A nanobody against methionine sulfoxide reductase MsrB

An aspartate, met by a binder's leucine, serine and arginine together, marks this site on the peptide methionine sulfoxide reductase MsrB. All structures and outcomes here are computed, and none is a laboratory measurement.

Target: MEKVVKSEAEWRAQLSPEEFSVLREAGTERPFTGEYVDTKTEGVYSCRACGAELFRSDTKFESHCGWPSFFEPSESEAVRLIEDRSHGMVRTEVRCARCDSHLGHVFHGEGYATPTDDRYCINSISLRLEPKV

Starting nanobody: QLQLVESGGGLVQAGGSLRLSCTASGSTHSMGWFRQGPGKEREFVASILLSRGRLYYADSVKGRFTISRDNAKNTLYLQMNSLKSEDTAVYYCAASEGSGGVINYDHWGKGTRVTVSS

A model of the two together, with the target as the first chain:
């Protein structure tokens, strides 16, 4: 997979301020405000910044946590998982493997009735849904 | 409205085999098997994601259990081989209904009991 590398200025020219804050500065949407929290449309969720395929709708599930949740990415190599020690916690950050944009975090072993019991908790603004026709 | 009916449970000796069935009354997006053993929390066993035919297995059952589906009969199967005492549980069929792009196992059968004797 060919990486996408751009300067901060190039990303600022491409992305809205809100998109930049999340994708490049690791911001988090307010819970329950994102476009895709309750979306049930079939399709593919791509990186808002670079367009790489990240998640498929058939792995999306209802977590009631306030952000779109997936139990696995489209491919294991679609995302990068990074230890995140911010806010006095140890969490696992999820980034787009192609452009390194921040997507959200993944949580393990919470007891959801899904095949992996992983919750990829992803900011809606980091994603763009391409509906299945 | 969607109904799931399990069958095939029973008493079986360790090392033996058993086949569970689950018939769904309507369309499903994903179907799977969960189980709850004595004094334990419910756990995932196996599932089929029907949109892509992708199969999932819990690590504890890989290589011993096989999930499959007969689309014409709208019936999910779990072939359980090399059974162990720790497989003793009530096995529940679960489904995600309909045509959405979201898995939500919100339809459950009443369960079928499997007892594995030593």
């Amino acid at each position: 997979m060919e990486k996408v590398v751009k300067s901060e200025a190039e990303w600022r020219a491409q992305l809205s301020p809100e998109e930049f804050s999340v994708l490049r500065e690791a911001g988090t949407e307010r819970p329950f405000t994102g476009e895709y929290v309750d979306t049930k449309t079939e399709g593919v969720y791509s990186c808002r910044a670079c367009g790489a395929e990240l998640f498929r709708s058939d792995t999306k599930f209802e977590s009631h946590c306030g952000w779109p949740s997936f139990f696995e990415p489209s491919e294991s190599e679609a995302v990068r998982l990074i230890e995140d020690r911010s806010h006095g916690m140890v969490r696992t950050e999820v980034r787009c493997a192609r452009c390194d944009s921040h997507l959200g975090h993944v949580f393990h072993g919470e007891g959801y009735a899904t095949p992996t019991d992983d919750r990829y908790c992803i900011n809606s603004i980091s994603l763009r849904l391409e509906p299945k026709v | 409205q969607l109904q799931l009916v399990e069958s095939g449970g029973g008493l079986v000796q360790a090392g033996g085999s058993l086949r569970l069935s689950c018939t769904a009354s309507g369309s499903t997006h994903s179907m799977g098997w969960f189980r709850q053993g004595p004094g334990k929390e419910r756990e995932f066993v196996a599932s089929i994601l029907l949109s892509r035919g992708r199969l999932y297995y819990a690590d504890s059952v890989k290589g011993r259990f096989t999930i499959s589906r007969d689309n014409a009969k709208n019936t999910l199967y779990l072939q359980m081989n090399s059974l162990k005492s720790e497989d003793t549980a009530v096995y529940y069929c679960a489904a995600s209904e309909g045509s959405g792009g979201v898995i939500n196992y919100d339809h459950w059968g009443k369960g079928t009991r499997v007892t594995v004797s030593s």

Numbering is sequential along each chain and follows no antibody scheme. The aspartate is target Asp58, held by binder Leu49, Ser51 and Arg52. Each candidate changes the incumbent, the best binder so far.

1. Val102 to Tyr and Ile103 to Trp. The valine rests on target Lys40, Lys60 and Phe61, and the isoleucine on Asp58 and Phe71, with a backbone hydrogen bond to Lys60. The predicted verdict is an impaired binder. Tyr102 hydrogen-bonds to target Glu62 and Trp103 reaches Thr114 and Pro115, while binder Trp108 loses target Ala113. The bulky indole may shift the fit.

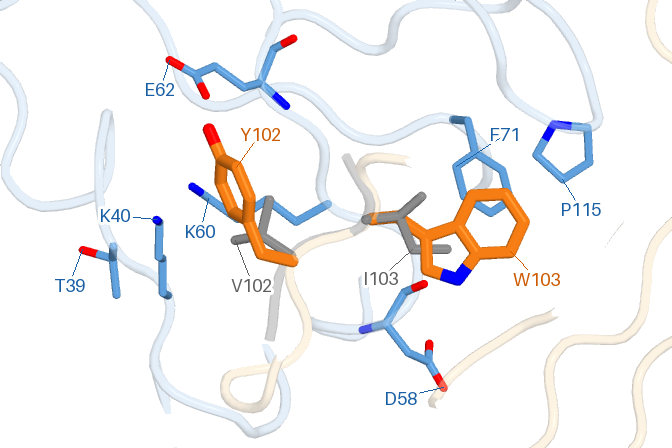
Val102 to Tyr and Ile103 to Trp, with old side chains gray, new ones orange, and target residues, including Glu62 and Phe71, blue. These views use one predicted model apiece and draw its polar contacts as dashes; some don't hold up in repeat predictions, and the text doesn't count them.

2. Gly101 to Gln. The glycine forms a backbone hydrogen bond with target Lys40. Binding is expected to get neither stronger nor weaker, and the incumbent stays. Glutamine only grazes Lys40, Ser57 and Asp58, suggesting that the bond is dispensable.

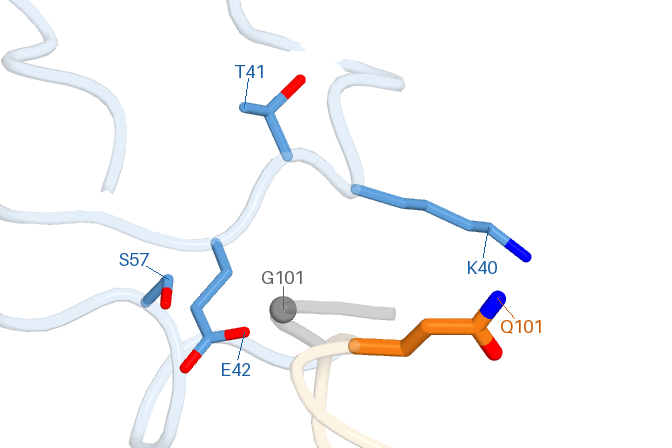
Gly101 to Gln near target Lys40 and Ser57.

3. His29 to Lys and Arg52 to Lys. The histidine brushes target Asp58, while the arginine forms a salt bridge with it and lies against target Arg56. Modelled binding is worse. The bridge disappears, Lys29 finds no stable partner, and binder Trp108 leaves target Ala113. Lysine keeps the charge at 52 but may lack arginine's reach and geometry.

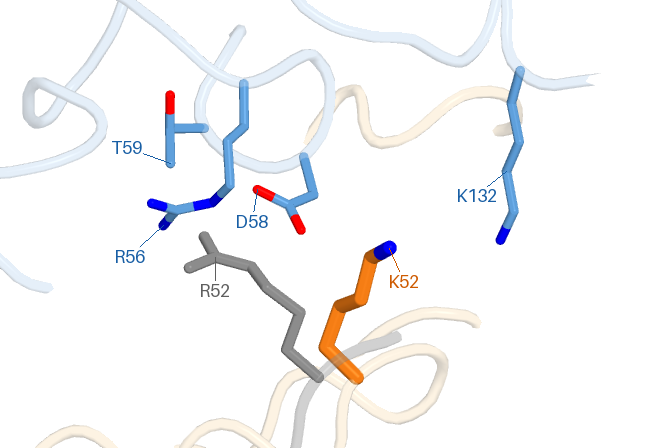
Arg52 to Lys near target Arg56 and Asp58.

4. Ser47 to Met and Val102 to Phe. The serine scarcely reaches target Pro115, and the valine meets Lys40, Lys60 and Phe61. The pair produces tighter predicted binding and is carried forward. Met47 settles against Pro115, and Phe102 adds target Glu62. Either larger side chain could help by burying more surface.

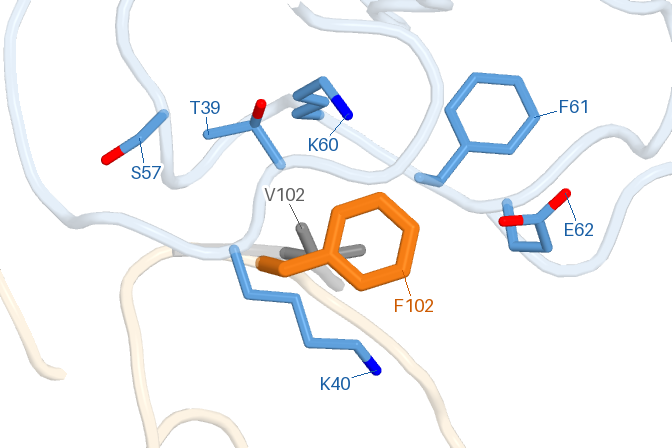
Val102 to Phe near target Lys40, Phe61 and Glu62.

5. Phe102 to Leu and Ile103 to Thr. The ring spans target Lys40 and Lys60 through Glu62, while the isoleucine touches Phe71 and bonds to the Lys60 backbone. Prediction places the candidate level with the incumbent, which stays. Leu102 gives up Phe61 and Glu62, but Thr103 hydrogen-bonds to the target's Asp58 backbone and binder Asn104 picks up Phe61. Gains and losses may cancel.

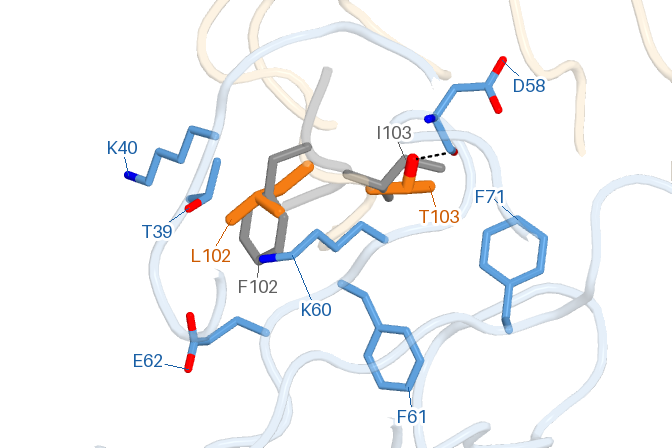
Phe102 to Leu and Ile103 to Thr near target Asp58, Phe61 and Phe71.

6. Ile103 to Glu. The isoleucine leans on target Phe71 and pairs its backbone with Lys60. The computed verdict is impaired binding. Glutamate trades both for a salt bridge to target Lys40, while binder Phe102 takes over the backbone bond and loses Lys40 and Glu62. The charge seems to pull the loop out of its nonpolar seat.

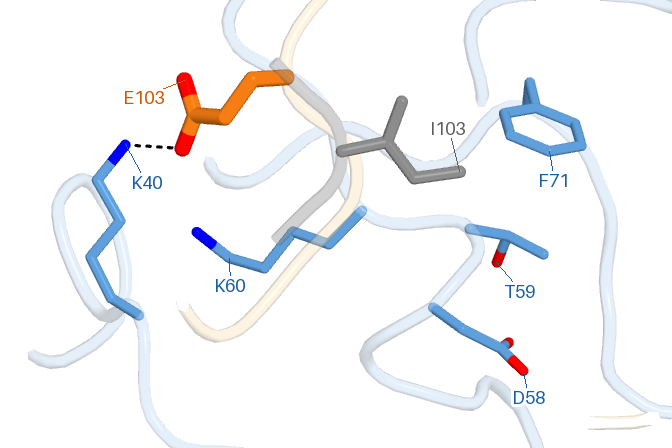
Ile103 to Glu near target Lys40, Lys60 and Phe71.

7. Arg54 to Tyr and Gly101 to Lys. The arginine forms a salt bridge with target Glu72, and the glycine skims Lys40 through Glu42, Ser57 and Asp58. The expected effect is much weaker binding. No reliable pose emerges, so removal of the bridge and crowding at 101 are only possible causes.

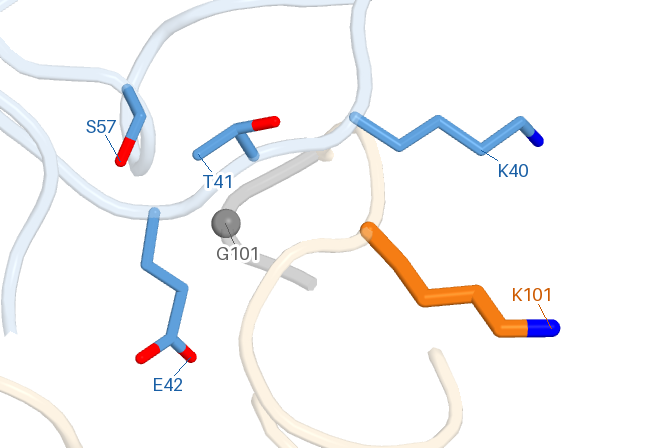
Gly101 to Lys, laid onto the earlier design's pose, near target Lys40 and Glu42.

8. Ser30 to Leu. The serine has no lasting contact with the target. Under this change, predicted binding is better, and the candidate becomes the incumbent. Leucine lies against target Thr114 and Pro115, probably covering nonpolar surface beyond the serine's reach.

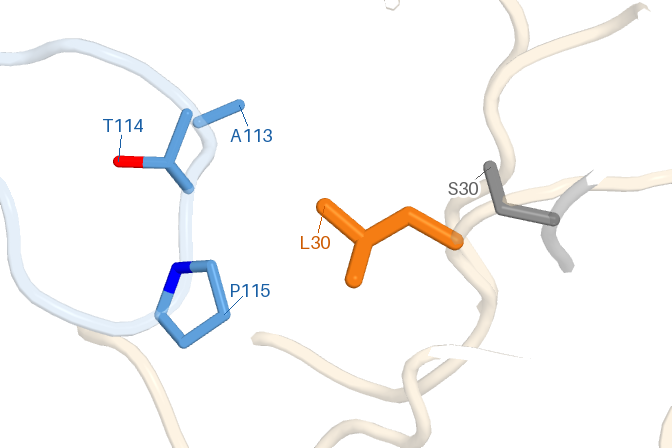
Ser30 to Leu near target Thr114 and Pro115.

9. Ser96 to Phe and Ile103 to Leu. The serine lacks a regular partner, while the isoleucine touches target Thr59, Phe61 and Phe71 and bonds to the Lys60 backbone. Together they produce tighter modelled binding, and both are kept. Phe96 covers target Ala113 and Thr114, and Leu103 adds packing on Lys60 and a backbone bond to Glu62. Binder Met47 gains Ala113, though His29 loses a hydrogen bond to target Asp58. Wider nonpolar cover, better backbone pairing or both may be responsible.

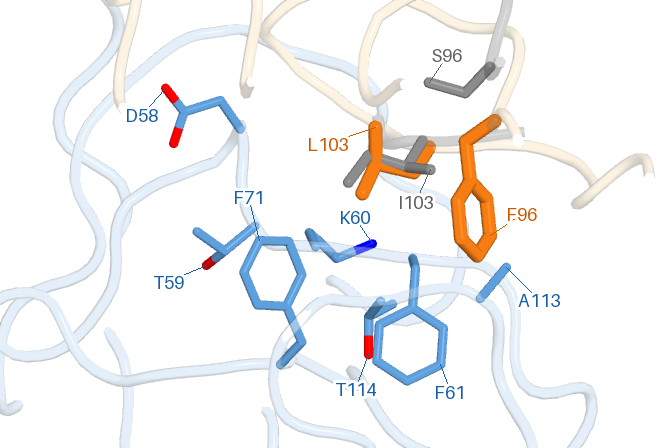
Ser96 to Phe and Ile103 to Leu near target Phe61, Phe71 and Ala113.

10. Leu49 to Ile and Arg54 to Asp. The leucine abuts target Asp58, and the arginine pairs with Glu72. Here predicted binding deteriorates sharply. The complex has no dependable arrangement. Repulsion between the new aspartate and Glu72 is plausible, although the branched isoleucine may contribute.

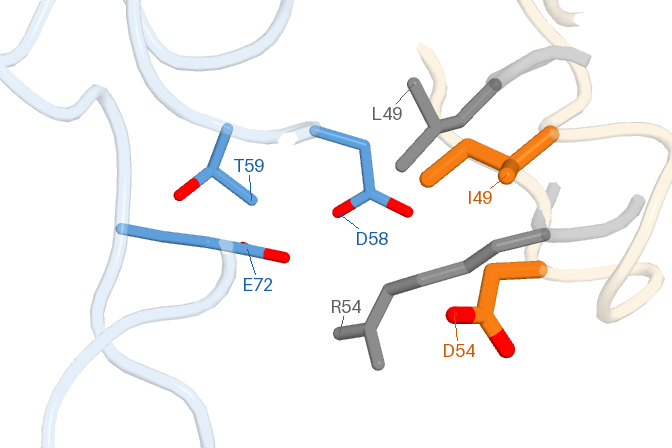
Leu49 to Ile and Arg54 to Asp near target Asp58 and Glu72.

11. Tyr56 to Asp and Leu103 to Phe. The tyrosine lies across target Phe71, Glu72 and Pro115 and hydrogen-bonds to Glu72. The leucine sits along Thr59 through Glu62 and against Phe71. Computation places the candidate far below the incumbent. With no trustworthy pose, the cause could be an acid replacing the ring beside Glu72, excess bulk at 103, or both.

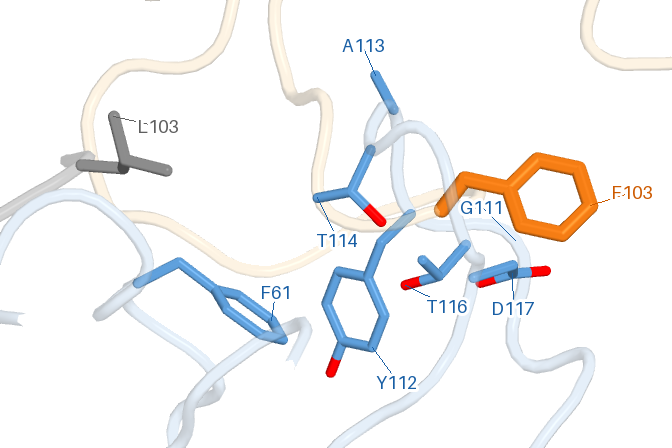
Leu103 to Phe, laid onto the earlier design's pose, near target Phe61 and Thr114.

12. Phe102 to Tyr. The phenylalanine covers target Lys40 and Lys60 through Glu62. The predicted verdict is an equivalent binder, so phenylalanine stays. Tyrosine keeps these contacts and adds a hydrogen bond to Glu62, which may only repay the cost of displacing water.

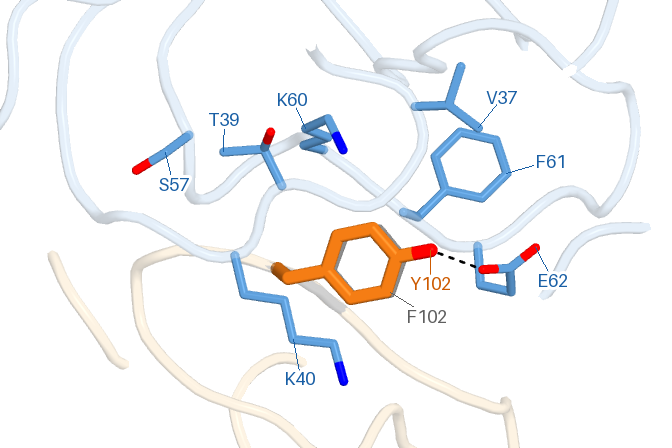
Phe102 to Tyr near target Lys40 and Glu62.

13. Asp106 to Ser. The aspartate rests against target Ala113. Binding is expected to be neither stronger nor weaker, and the change is dropped. Serine hardly reaches Ala113, suggesting that this particular contact contributes little.

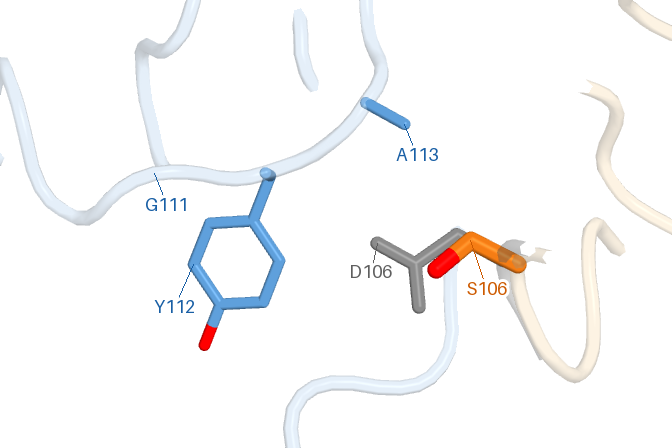
Asp106 to Ser near target Tyr112 and Ala113.

14. Ala94 to Tyr and Asp106 to His. Both old residues meet target Ala113, the alanine only faintly. Modelled binding is essentially unaffected, and the incumbent stands. Tyr94 presses on Ala113 and hydrogen-bonds to its backbone, but binder His106, Met47 and Phe96 let go of that residue, and binder Leu30 loses target Thr114. The tyrosine may merely replace existing contacts.

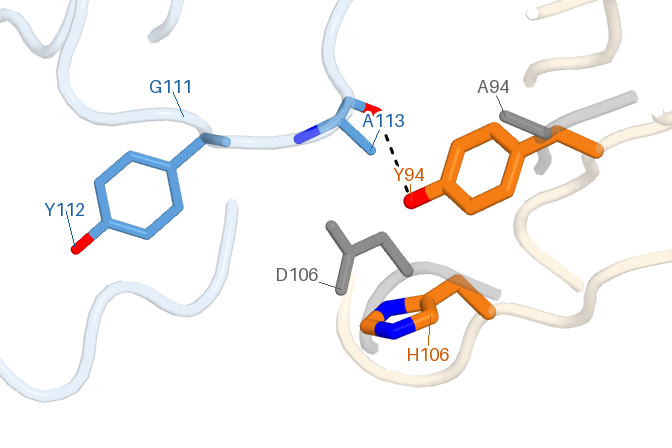
Ala94 to Tyr and Asp106 to His near target Tyr112 and Ala113.

15. Leu30 to Ser and Leu103 to Ile. The first leucine touches target Phe71, Thr114 and Pro115, and the second Phe71 and Thr59 through Glu62. Restoring these starting residues produces much looser predicted binding. Ser30 disengages, Ile103 lacks the Glu62 backbone bond, and binder Met47 and Ser51 lose some packing. The result agrees with the benefit of Leu30 alone but does not isolate the share of Leu103.

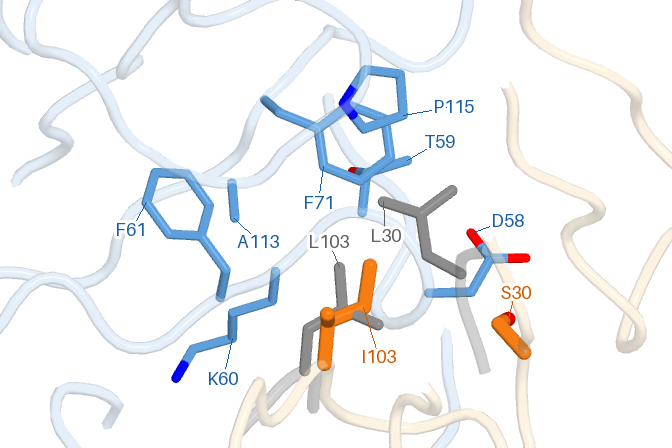
Leu30 to Ser and Leu103 to Ile near target Phe61, Phe71 and Pro115.

16. His29 to Asn. The histidine makes glancing contact with target Asp58. Computed binding holds steady, and histidine is retained. Asparagine is equally peripheral, and binder Ser51 loses its packing against Asp58 at no evident cost.

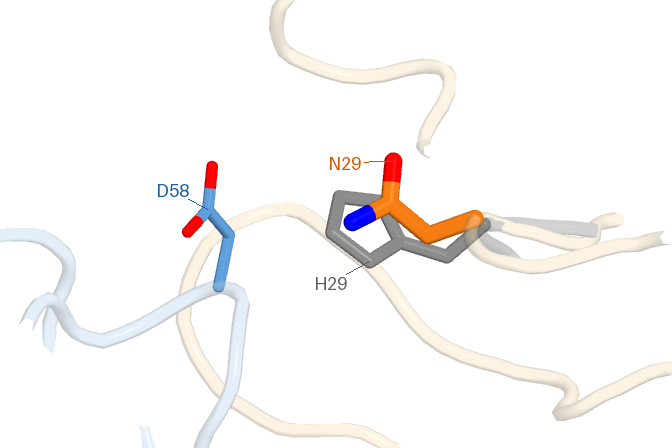
His29 to Asn near target Asp58.

17. Tyr56 to Met and Asn104 to Arg. The tyrosine covers target Phe71 and Pro115 and hydrogen-bonds to Glu72, while the asparagine just reaches Glu62. Prediction places the candidate far below the incumbent. No credible pose is available to explain this. Methionine lacks both ring and hydroxyl, a likely loss, but the arginine may also disturb its loop.

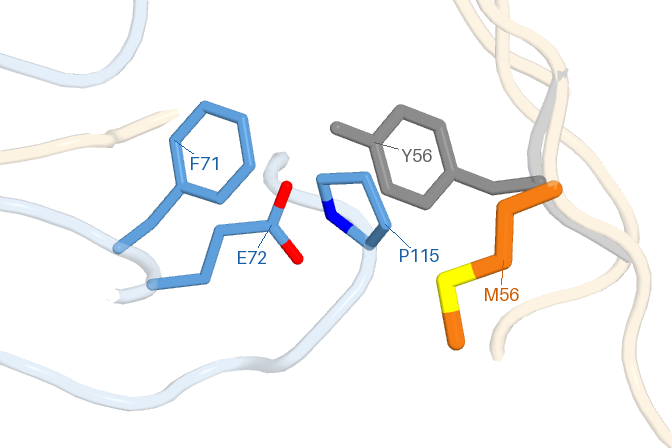
Tyr56 to Met, laid onto the earlier design's pose, near target Phe71, Glu72 and Pro115.

The best design is candidate 9, predicted to bind far better than the start. It carries Ser30 to Leu, Ser47 to Met, Ser96 to Phe, Val102 to Phe and Ile103 to Leu.

Final nanobody: QLQLVESGGGLVQAGGSLRLSCTASGSTHLMGWFRQGPGKEREFVAMILLSRGRLYYADSVKGRFTISRDNAKNTLYLQMNSLKSEDTAVYYCAAFEGSGGFLNYDHWGKGTRVTVSS

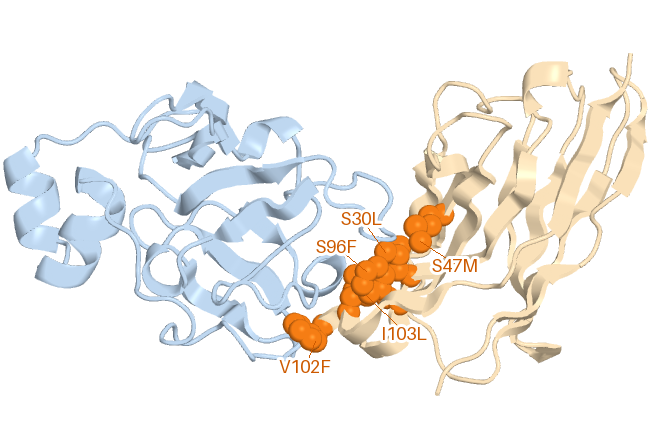
The final complex, with the target pale blue, the binder pale orange and side chains that differ from the start as orange spheres.

The predictions favor nonpolar cover over target Ala113 through Pro115. Binder Leu30, Met47 and Phe96 supply it alongside Phe34, Phe44 and Trp108, although only Leu30 shows its benefit in isolation. They also favor a moderately sized, uncharged residue at binder 103, such as leucine, seated against target Phe61 and Phe71 with its backbone paired to Lys60 and Glu62. At 102, phenylalanine and tyrosine serve about equally.

On the polar side, the predictions favor keeping binder Arg52 opposite target Asp58, and binder Arg54 and Tyr56 at target Glu72. Every candidate that replaces one fares worse, though always with a second change present. Glutamate at 103 is best avoided, as probably are large rings there and acids facing Glu72. Extra hydrogen bonds from binder 94 or 102 bring no predicted gain in these candidates.